# Side-chain swaps in a minibinder against a 3'-5' exonuclease

Our target is a 3'-5' exonuclease from Fusobacteriaceae.

Target sequence: MKLLFIDTETGGTNEKENSLLSIALICWENKKNLDKAEFFVKEEEYNVTEIAMKINQLDLEIIKKIGLEKQEVVKKINEFIKKNFTNEKAILCGHNVNFDIKFLKELYSEVGKDYEEFISYRSLDTASIFRFFSIAGKFNGKEINSLDDAIKYFNLSFDNRHTAMGDIEKTVEVFNKLIDSSK

Starting binder sequence: MRRPYFRMTIEELKEEIEELERAKKEYLEEAEREGYSPDDVEARTSYYEKWMSRLRSWLEEREEEERRRRRRQ

This is the structural model for those sequences.
Amino acid sequence: MKLLFIDTETGGTNEKENSLLSIALICWENKKNLDKAEFFVKEEEYNVTEIAMKINQLDLEIIKKIGLEKQEVVKKINEFIKKNFTNEKAILCGHNVNFDIKFLKELYSEVGKDYEEFISYRSLDTASIFRFFSIAGKFNGKEINSLDDAIKYFNLSFDNRHTAMGDIEKTVEVFNKLIDSSK
Amino acid sequence: MRRPYFRMTIEELKEEIEELERAKKEYLEEAEREGYSPDDVEARTSYYEKWMSRLRSWLEEREEEERRRRRRQ
Repeated sequence: MKLLFIDTETGGTNEKENSLLSIALICWENKKNLDKAEFFVKEEEYNVTEIAMKINQLDLEIIKKIGLEKQEVVKKINEFIKKNFTNEKAILCGHNVNFDIKFLKELYSEVGKDYEEFISYRSLDTASIFRFFSIAGKFNGKEINSLDDAIKYFNLSFDNRHTAMGDIEKTVEVFNKLIDSSK
Repeated sequence: MRRPYFRMTIEELKEEIEELERAKKEYLEEAEREGYSPDDVEARTSYYEKWMSRLRSWLEEREEEERRRRRRQ
């Protein structure tokens, strides 16, 4: 089964007000990253908070110069899905993925495109999977609620958590470890 | 593109995590008072958790670097 891992960087927590700044995608199947893409979103005027920009560390001046118009971002997302998910809608996967879905749906709405043409209404939230494994006793009595908890539990490196692509790669690493733990 | 890496100190990371915990708590209190939809509450609080998770990973990285430095001395 192929999954479309997604992570985003945003200017804040409200998809109706705050700017979507970057989108990272990984096409995943059978514990392999088959393809990946990262897009930066150009805005006429960015709506961001100081704390969001401190954490995402994106340079708005650079994004404004090299980012893609929203219509082009949606076009490239759909092209990535068509290329990698032949005859199937992509099932989004990620940590607390509903947040990313809300921003992505807002993007599609803003450009007048149908989100569900290529993206499934079904999604897979790795946060819920962490909770299930905790309940099933797979974490030796530890409660794993966040990606950093899982990184620590599996003794993975804490590096590469500075971008949407870095975070999504860490999410995939943890997901693969969960698969291995279920066997 | 990325701006150059802005490196927070251990103390700055701890302080920011505490501020985010406070912000999340205040949002939850507002959500209960104002009756925000559960879907919106889940999305917003998960974003605070995402931010704190990244900061905690940076904090772990900084603390490991400090432990390595002390061991070499």

Every structure and every change in binding we discuss comes from computer prediction, with nothing measured in the lab.

## Y5→F, S57→E and E61→Q

We begin with three swaps. Y5, in the binder's opening loop, rests on the target's H162. In the binder's second helix, S57 lies against the target's F158 and hydrogen-bonds to its R161, while E61 grazes its F158, D159 and H162.

With these swaps, predicted affinity falls sharply. The mutant has no reliable placement on the target. Glutamate may be too large for the serine's spot, but we cannot separate the three effects.

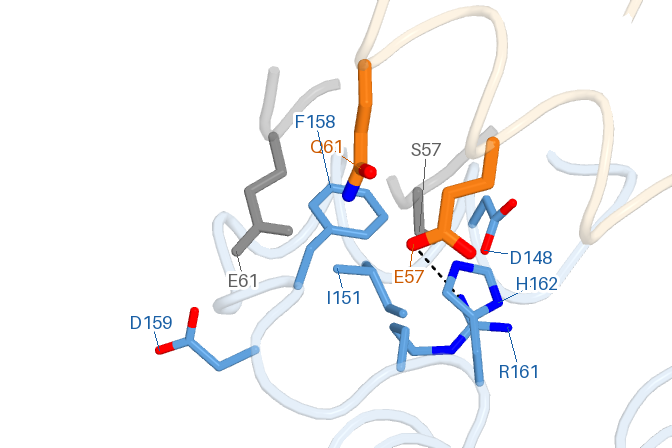
S57→E and E61→Q near the target's F158, R161 and H162, with old side chains gray, new ones orange and target residues blue. Dashes in these pictures mark polar contacts in a single prediction; the text follows the consensus of the predictions, so the two can differ.

## R2→S, D39→E and Y47→F

The binder's R2, in the loop, pairs with the target's E38 and touches its F40, L58 and T163. In the second helix, D39 forms a salt bridge with the target's K102, and Y47 hydrogen-bonds to its T10 while covering its G12, T13 and F99.

Here the swaps lower predicted binding. Serine makes no lasting contact, glutamate touches K102 without the salt bridge, and phenylalanine keeps the packing but loses the hydrogen bonds. Any of these losses could contribute.

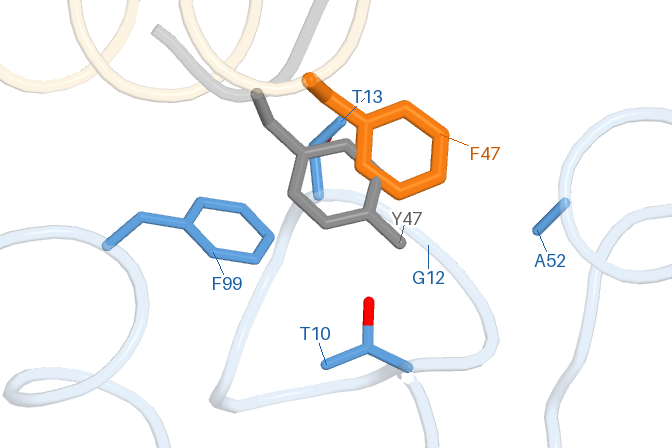
Y47→F beside the target's T10, G12, T13 and F99.

## E61→L

Now we change only the binder's E61, which brushes the target's F158, D159 and H162.

Set against the best design so far, still our starting binder, this mutant is predicted to bind far less well. It finds no dependable pose, and such slight original contacts do not explain why.

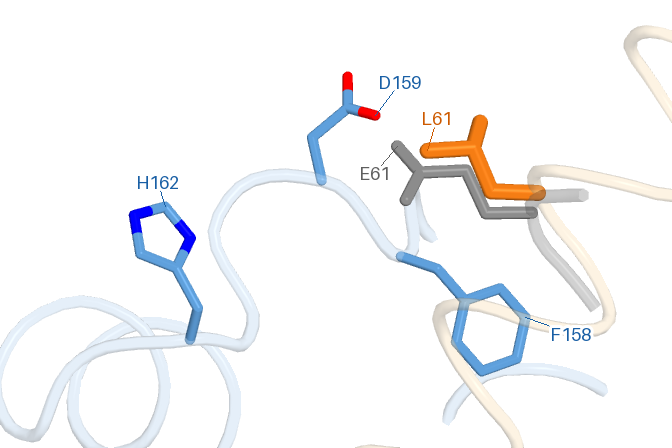
E61→L near the target's F158, D159 and H162.

## R7→K

R7 sits in the binder's opening loop and has no lasting contact with the target.

Modelled with the target, the mutant appears to be a weaker binder. Its placement becomes uncertain even though the charge is preserved, and the contacts offer no reason.

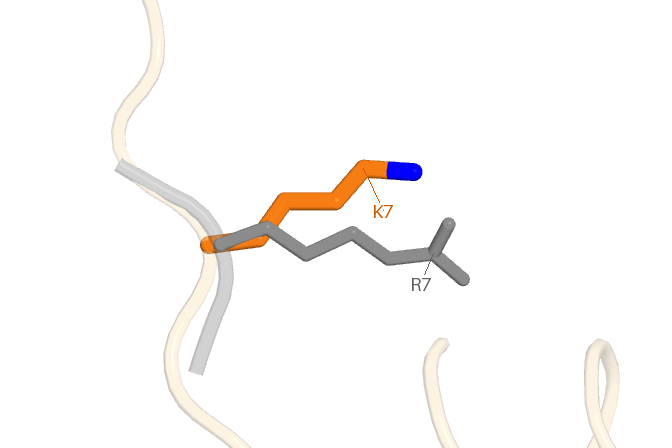
R7→K, with no target residue near enough to show.

## R56→K

The binder's R56, in the second helix, leans on the target's D148.

As a result of this swap, predicted affinity is lost, and no clear pose emerges. Perhaps arginine's longer reach and broad, flat tip suit that aspartate better than lysine does.

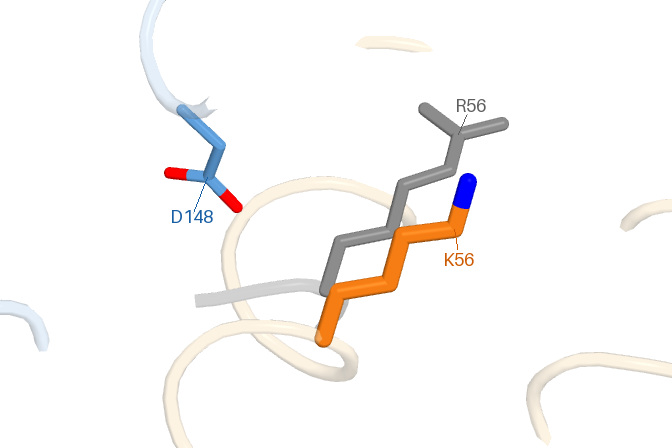
R56→K beside the target's D148.

## S46→Y, W51→Y and R54→L

All three lie in the binder's second helix. S46 touches the target's N96, and W51 covers its T13, I51, A52 and I55. R54 forms salt bridges with the target's E9 and D167 and hydrogen-bonds to its backbone at I55 and R161.

With these swaps, predicted affinity drops steeply, and the complex cannot be modelled with confidence. Leucine can make none of the arginine's polar bonds, which makes it a suspect, though the tyrosines may share the blame.

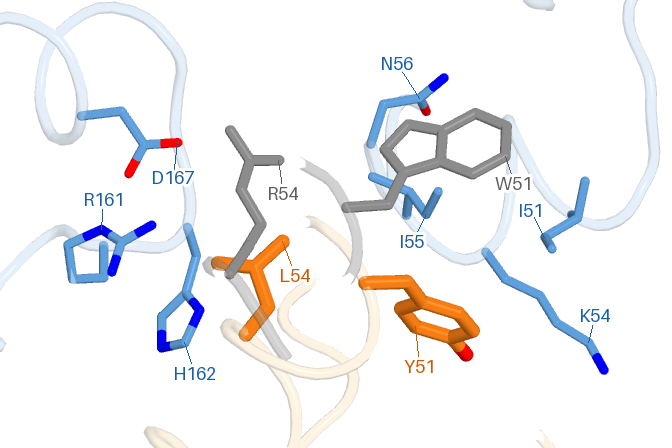
R54→L and W51→Y among the target's I51, I55, R161 and D167.

## P38→A, S46→G and E60→I

We stay in the second helix. The binder's P38 has no regular target contact, S46 touches the target's N96, and E60 pairs with its K152 while resting on its F158.

Here the swaps raise predicted binding, and we carry all three forward as the best design so far. A38 still makes no steady contact, the backbone of G46 hydrogen-bonds to the target's N96, and I60 keeps F158 but gives up the salt bridge. Elsewhere, the binder's Y48 meets the target's T13 and its R54 meets the target's H162, although its E42 nears the like-charged target D125. Removing proline may favor the helix, and glycine may allow a closer approach, but neither is tested alone.

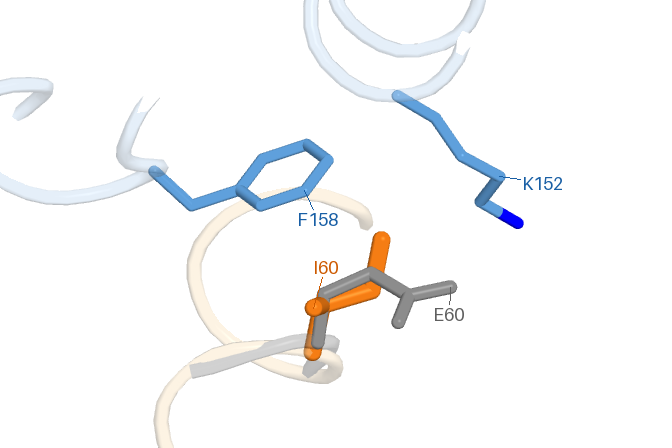
E60→I beside the target's K152 and F158.

## E61→L in the new background

In this updated binder, E61 only skims the target's D159 and H162.

Compared with the best design so far, the mutant is about equal in predicted binding, and we keep glutamate. Leucine settles on the target's F158, while the binder's M1 loses the target's F40 and I66, so gains and losses may cancel. The same swap was very costly earlier, so its effect seems to depend on the surrounding design.

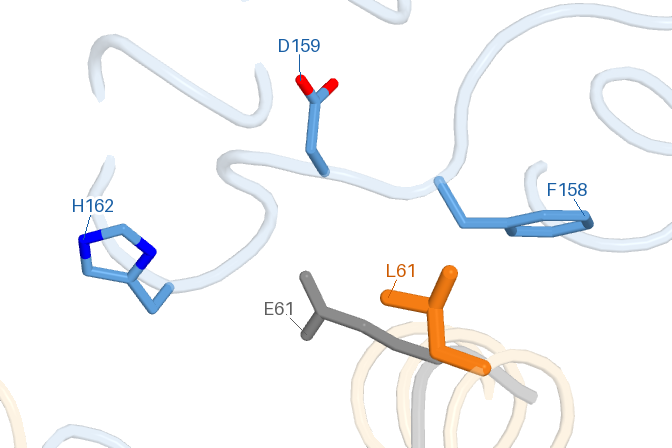
E61→L with the target's F158, D159 and H162.

## L55→Q

The binder's L55, in the second helix, packs against the target's I55.

In the modelled complex, this mutant looks like a much weaker binder, with no settled pose. A polar amide is probably a poor partner for isoleucine's hydrocarbon side chain.

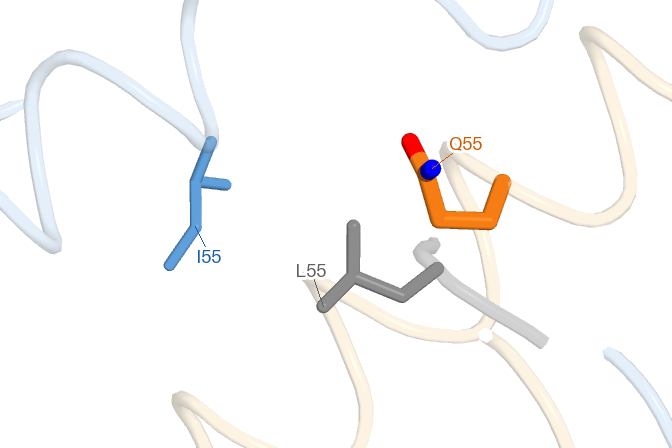
L55→Q beside the target's I55.

## E16→K, E49→Q and E61→D

E16, in the binder's first helix, touches the target's I51 and forms a salt bridge with its K54. In the second helix, E49 grazes the target's N96, and E61 grazes its D159 and H162.

As a result of these swaps, a great deal of predicted affinity is lost. K16 still touches the target's I51 but now faces a like charge in K54. Q49 remains marginal, D61 has no steady contact, and the binder's R56 loses a salt bridge to the target's D148. Repulsion at position 16 is a plausible cause, though it is not isolated.

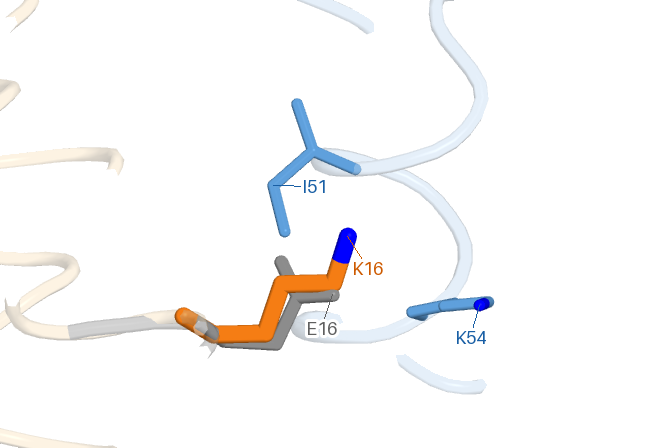
E16→K beside the target's I51 and K54.

## R7→K in the new background

We return to the binder's loop residue R7, still without a steady partner on the target.

With lysine here, predicted affinity falls again. Lysine makes no lasting contact either, but the binder's M1 leaves the target's F40 and I66, and its R56 loses the salt bridge to the target's D148. The effect seems indirect, perhaps through the shape of the loop.

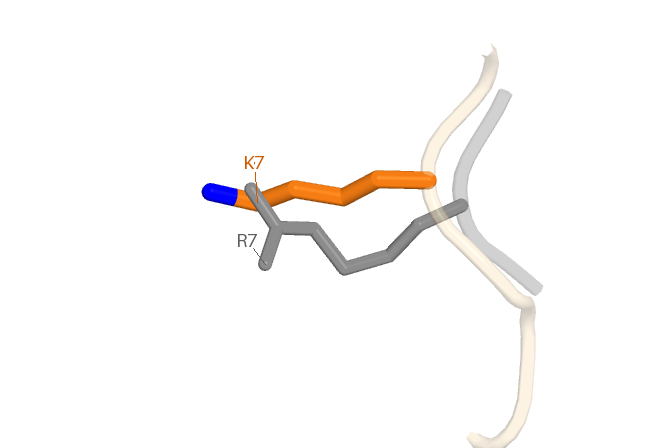
R7→K in the updated binder, with no target residue in drawing range.

## M1→R, F6→W and S53→Y

In the binder's loop, M1 lies on the target's F40, I62 and I66, and the backbone of F6 hydrogen-bonds to its Q57. In the second helix, S53 hydrogen-bonds to the target's D148 and R161.

Here the swaps greatly lower predicted binding, leaving no trustworthy pose. Arginine brings charge to a greasy patch, and tyrosine may crowd the serine's site, but we cannot assign the loss to any one swap.

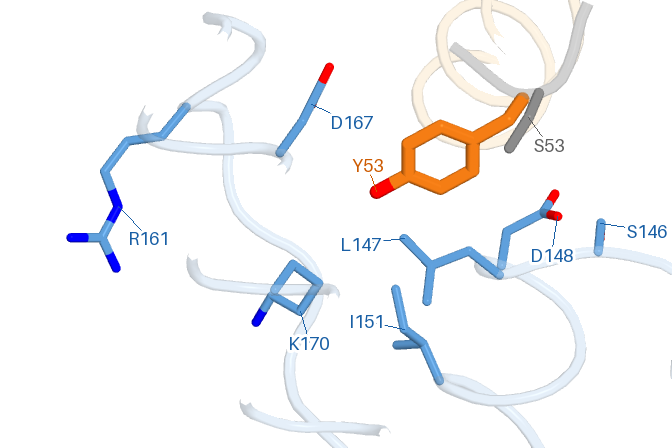
S53→Y among the target's L147, D148, I151 and R161.

## D40→V

The binder's D40, early in the second helix, forms a salt bridge with the target's K102.

Set against the best design so far, this mutant has inferior predicted binding. Valine makes no steady contact, and the binder's R44 trades a hydrogen bond to the target's T13 for a salt bridge to its E15. The missing charge pair is the simplest explanation.

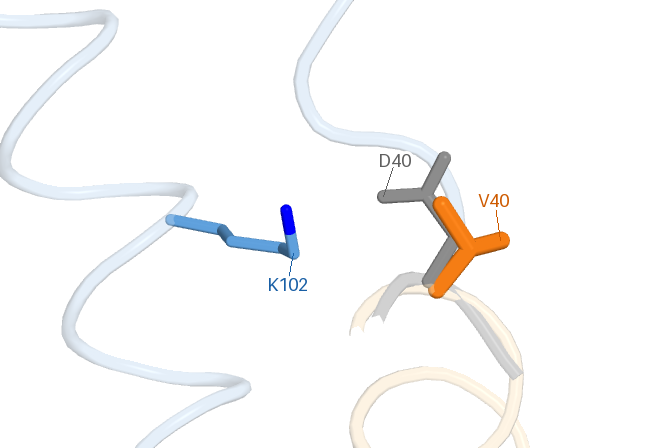
D40→V beside the target's K102.

## I60→E

This swap restores the starting residue at binder position 60, where isoleucine rests on the target's F158.

Modelled with the target, the mutant seems no different as a binder, so isoleucine stays. Glutamate also touches F158 and regains the salt bridge to the target's K152. The earlier improvement therefore probably comes from P38→A, S46→G or both.

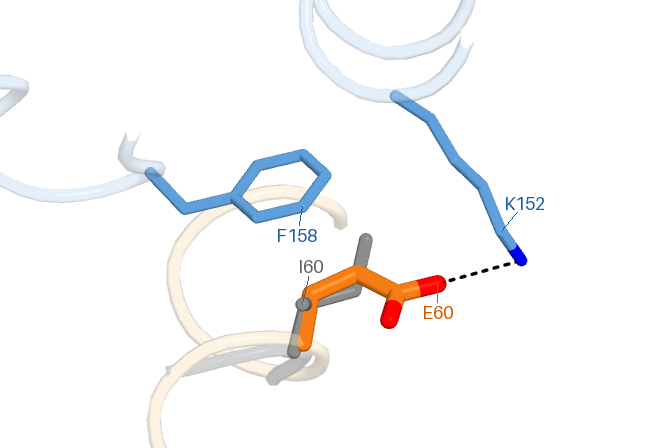
I60→E beside the target's K152 and F158.

## R44→L

R44, in the binder's second helix, hydrogen-bonds to the target's T13 and lies against its T13 and N14.

As a result of the swap, predicted affinity declines. Leucine still touches T13 but cannot make the hydrogen bonds, and the binder's Y48 slips off that threonine. This polar target loop seems to prefer a long hydrogen-bond donor.

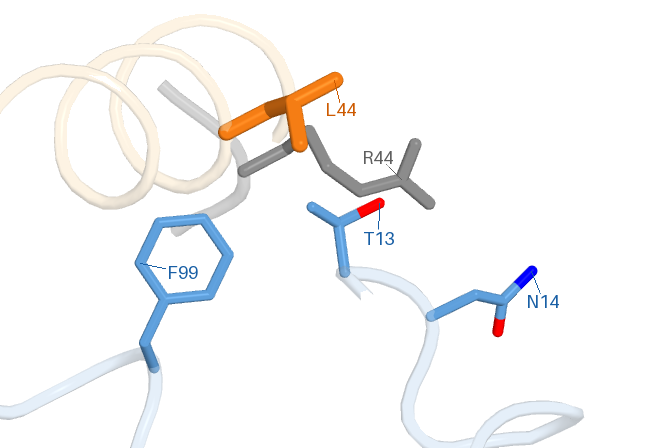
R44→L near the target's T13, N14 and F99.

## R54→E

The binder's R54 pairs with the target's E9 and D167, hydrogen-bonds to its backbone at I55, R161 and T163, and packs against its R161 and H162.

With glutamate here, predicted affinity plunges, and there is no convincing pose. The swap removes the donors and probably sets a negative charge beside the target's acids.

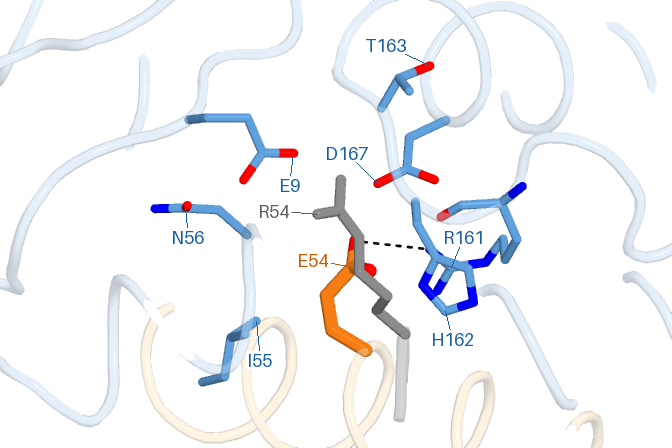
R54→E among the target's E9, R161, T163 and D167.

## R54→N

Next, a neutral, polar residue replaces the same binder arginine between the target's E9 and D167.

Here asparagine also lowers predicted binding severely, again without a reliable pose. Repulsion alone cannot explain both results. Glutamate, asparagine and the earlier leucine all lack arginine's positive charge and reach, which this site seems to need.

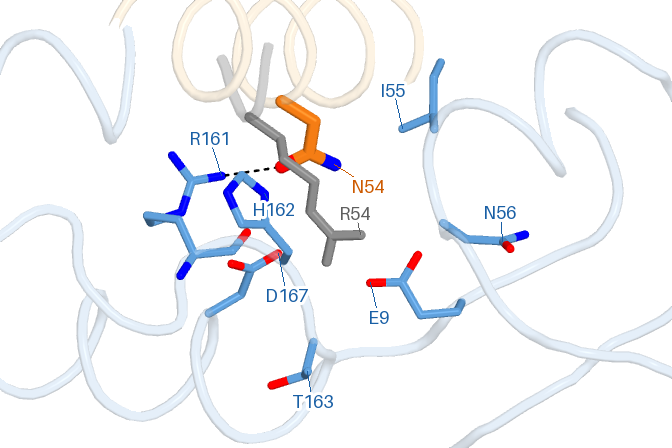
R54→N among the target's E9, R161, T163 and D167.

## W51→K

The binder's W51 spreads over the target's G12, T13, I51, A52 and I55.

Compared with the best design so far, this mutant has superior predicted binding, and we keep it. Lysine retains contact with the target's I55 and adds a salt bridge to its E9. The binder's L20 now packs on the target's I51 and I55, and its R44 shifts its hydrogen bonding from the target's T13 to N14. Lysine probably satisfies the acidic site while L20 takes over some of the ring's packing.

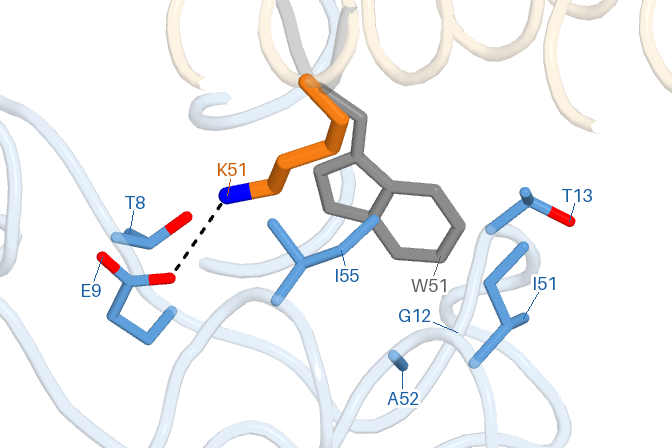
W51→K among the target's E9, T13, I51 and I55.

## What this target wants from a binder

The best design overall carries P38→A, S46→G, W51→K and E60→I. Its interface is modelled with confidence, and it is predicted to bind far better than the start.

Final binder sequence: MRRPYFRMTIEELKEEIEELERAKKEYLEEAEREGYSADDVEARTGYYEKKMSRLRSWLIEREEEERRRRRRQ

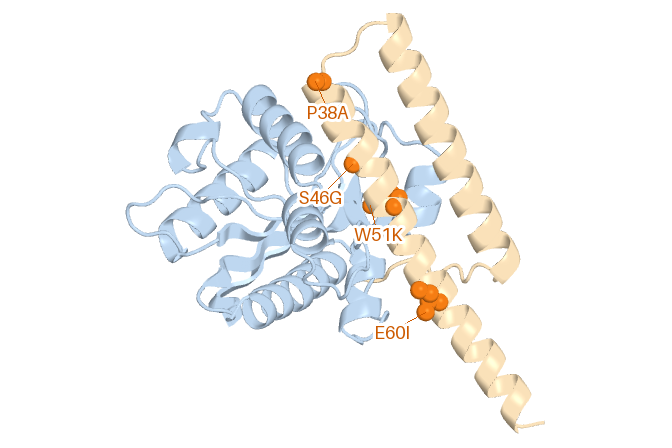
The whole final complex, with the target pale blue, the binder pale orange and the changed side chains as orange spheres.

Above all, the predictions favor long, positive side chains reaching from the binder's second helix to the target's acids. Binder R54 engages target E9 and D167, and K51 also pairs with E9. Binder R56 meets target D148, and K50, never varied, meets target D7 and D100.

Around that center, they favor hydrophobic residues at binder positions 55 and 20 against the target's I55, an acid at 40 for its K102, and arginine at 44 for its T13 and N14. With less certainty, because these changed only in groups, they favor acids at binder positions 16 and 39, small residues at 46, 53 and 57, tyrosine at 47 and methionine at 1. Position 60 accepts either isoleucine or glutamate.

The predictions argue against removing the charge at binder positions 54 or 40, making 55 polar, or assuming that lysine can stand in for arginine at 7 or 56. They also warn us that residues with little or no target contact, such as the binder's R7 and E61, can still matter.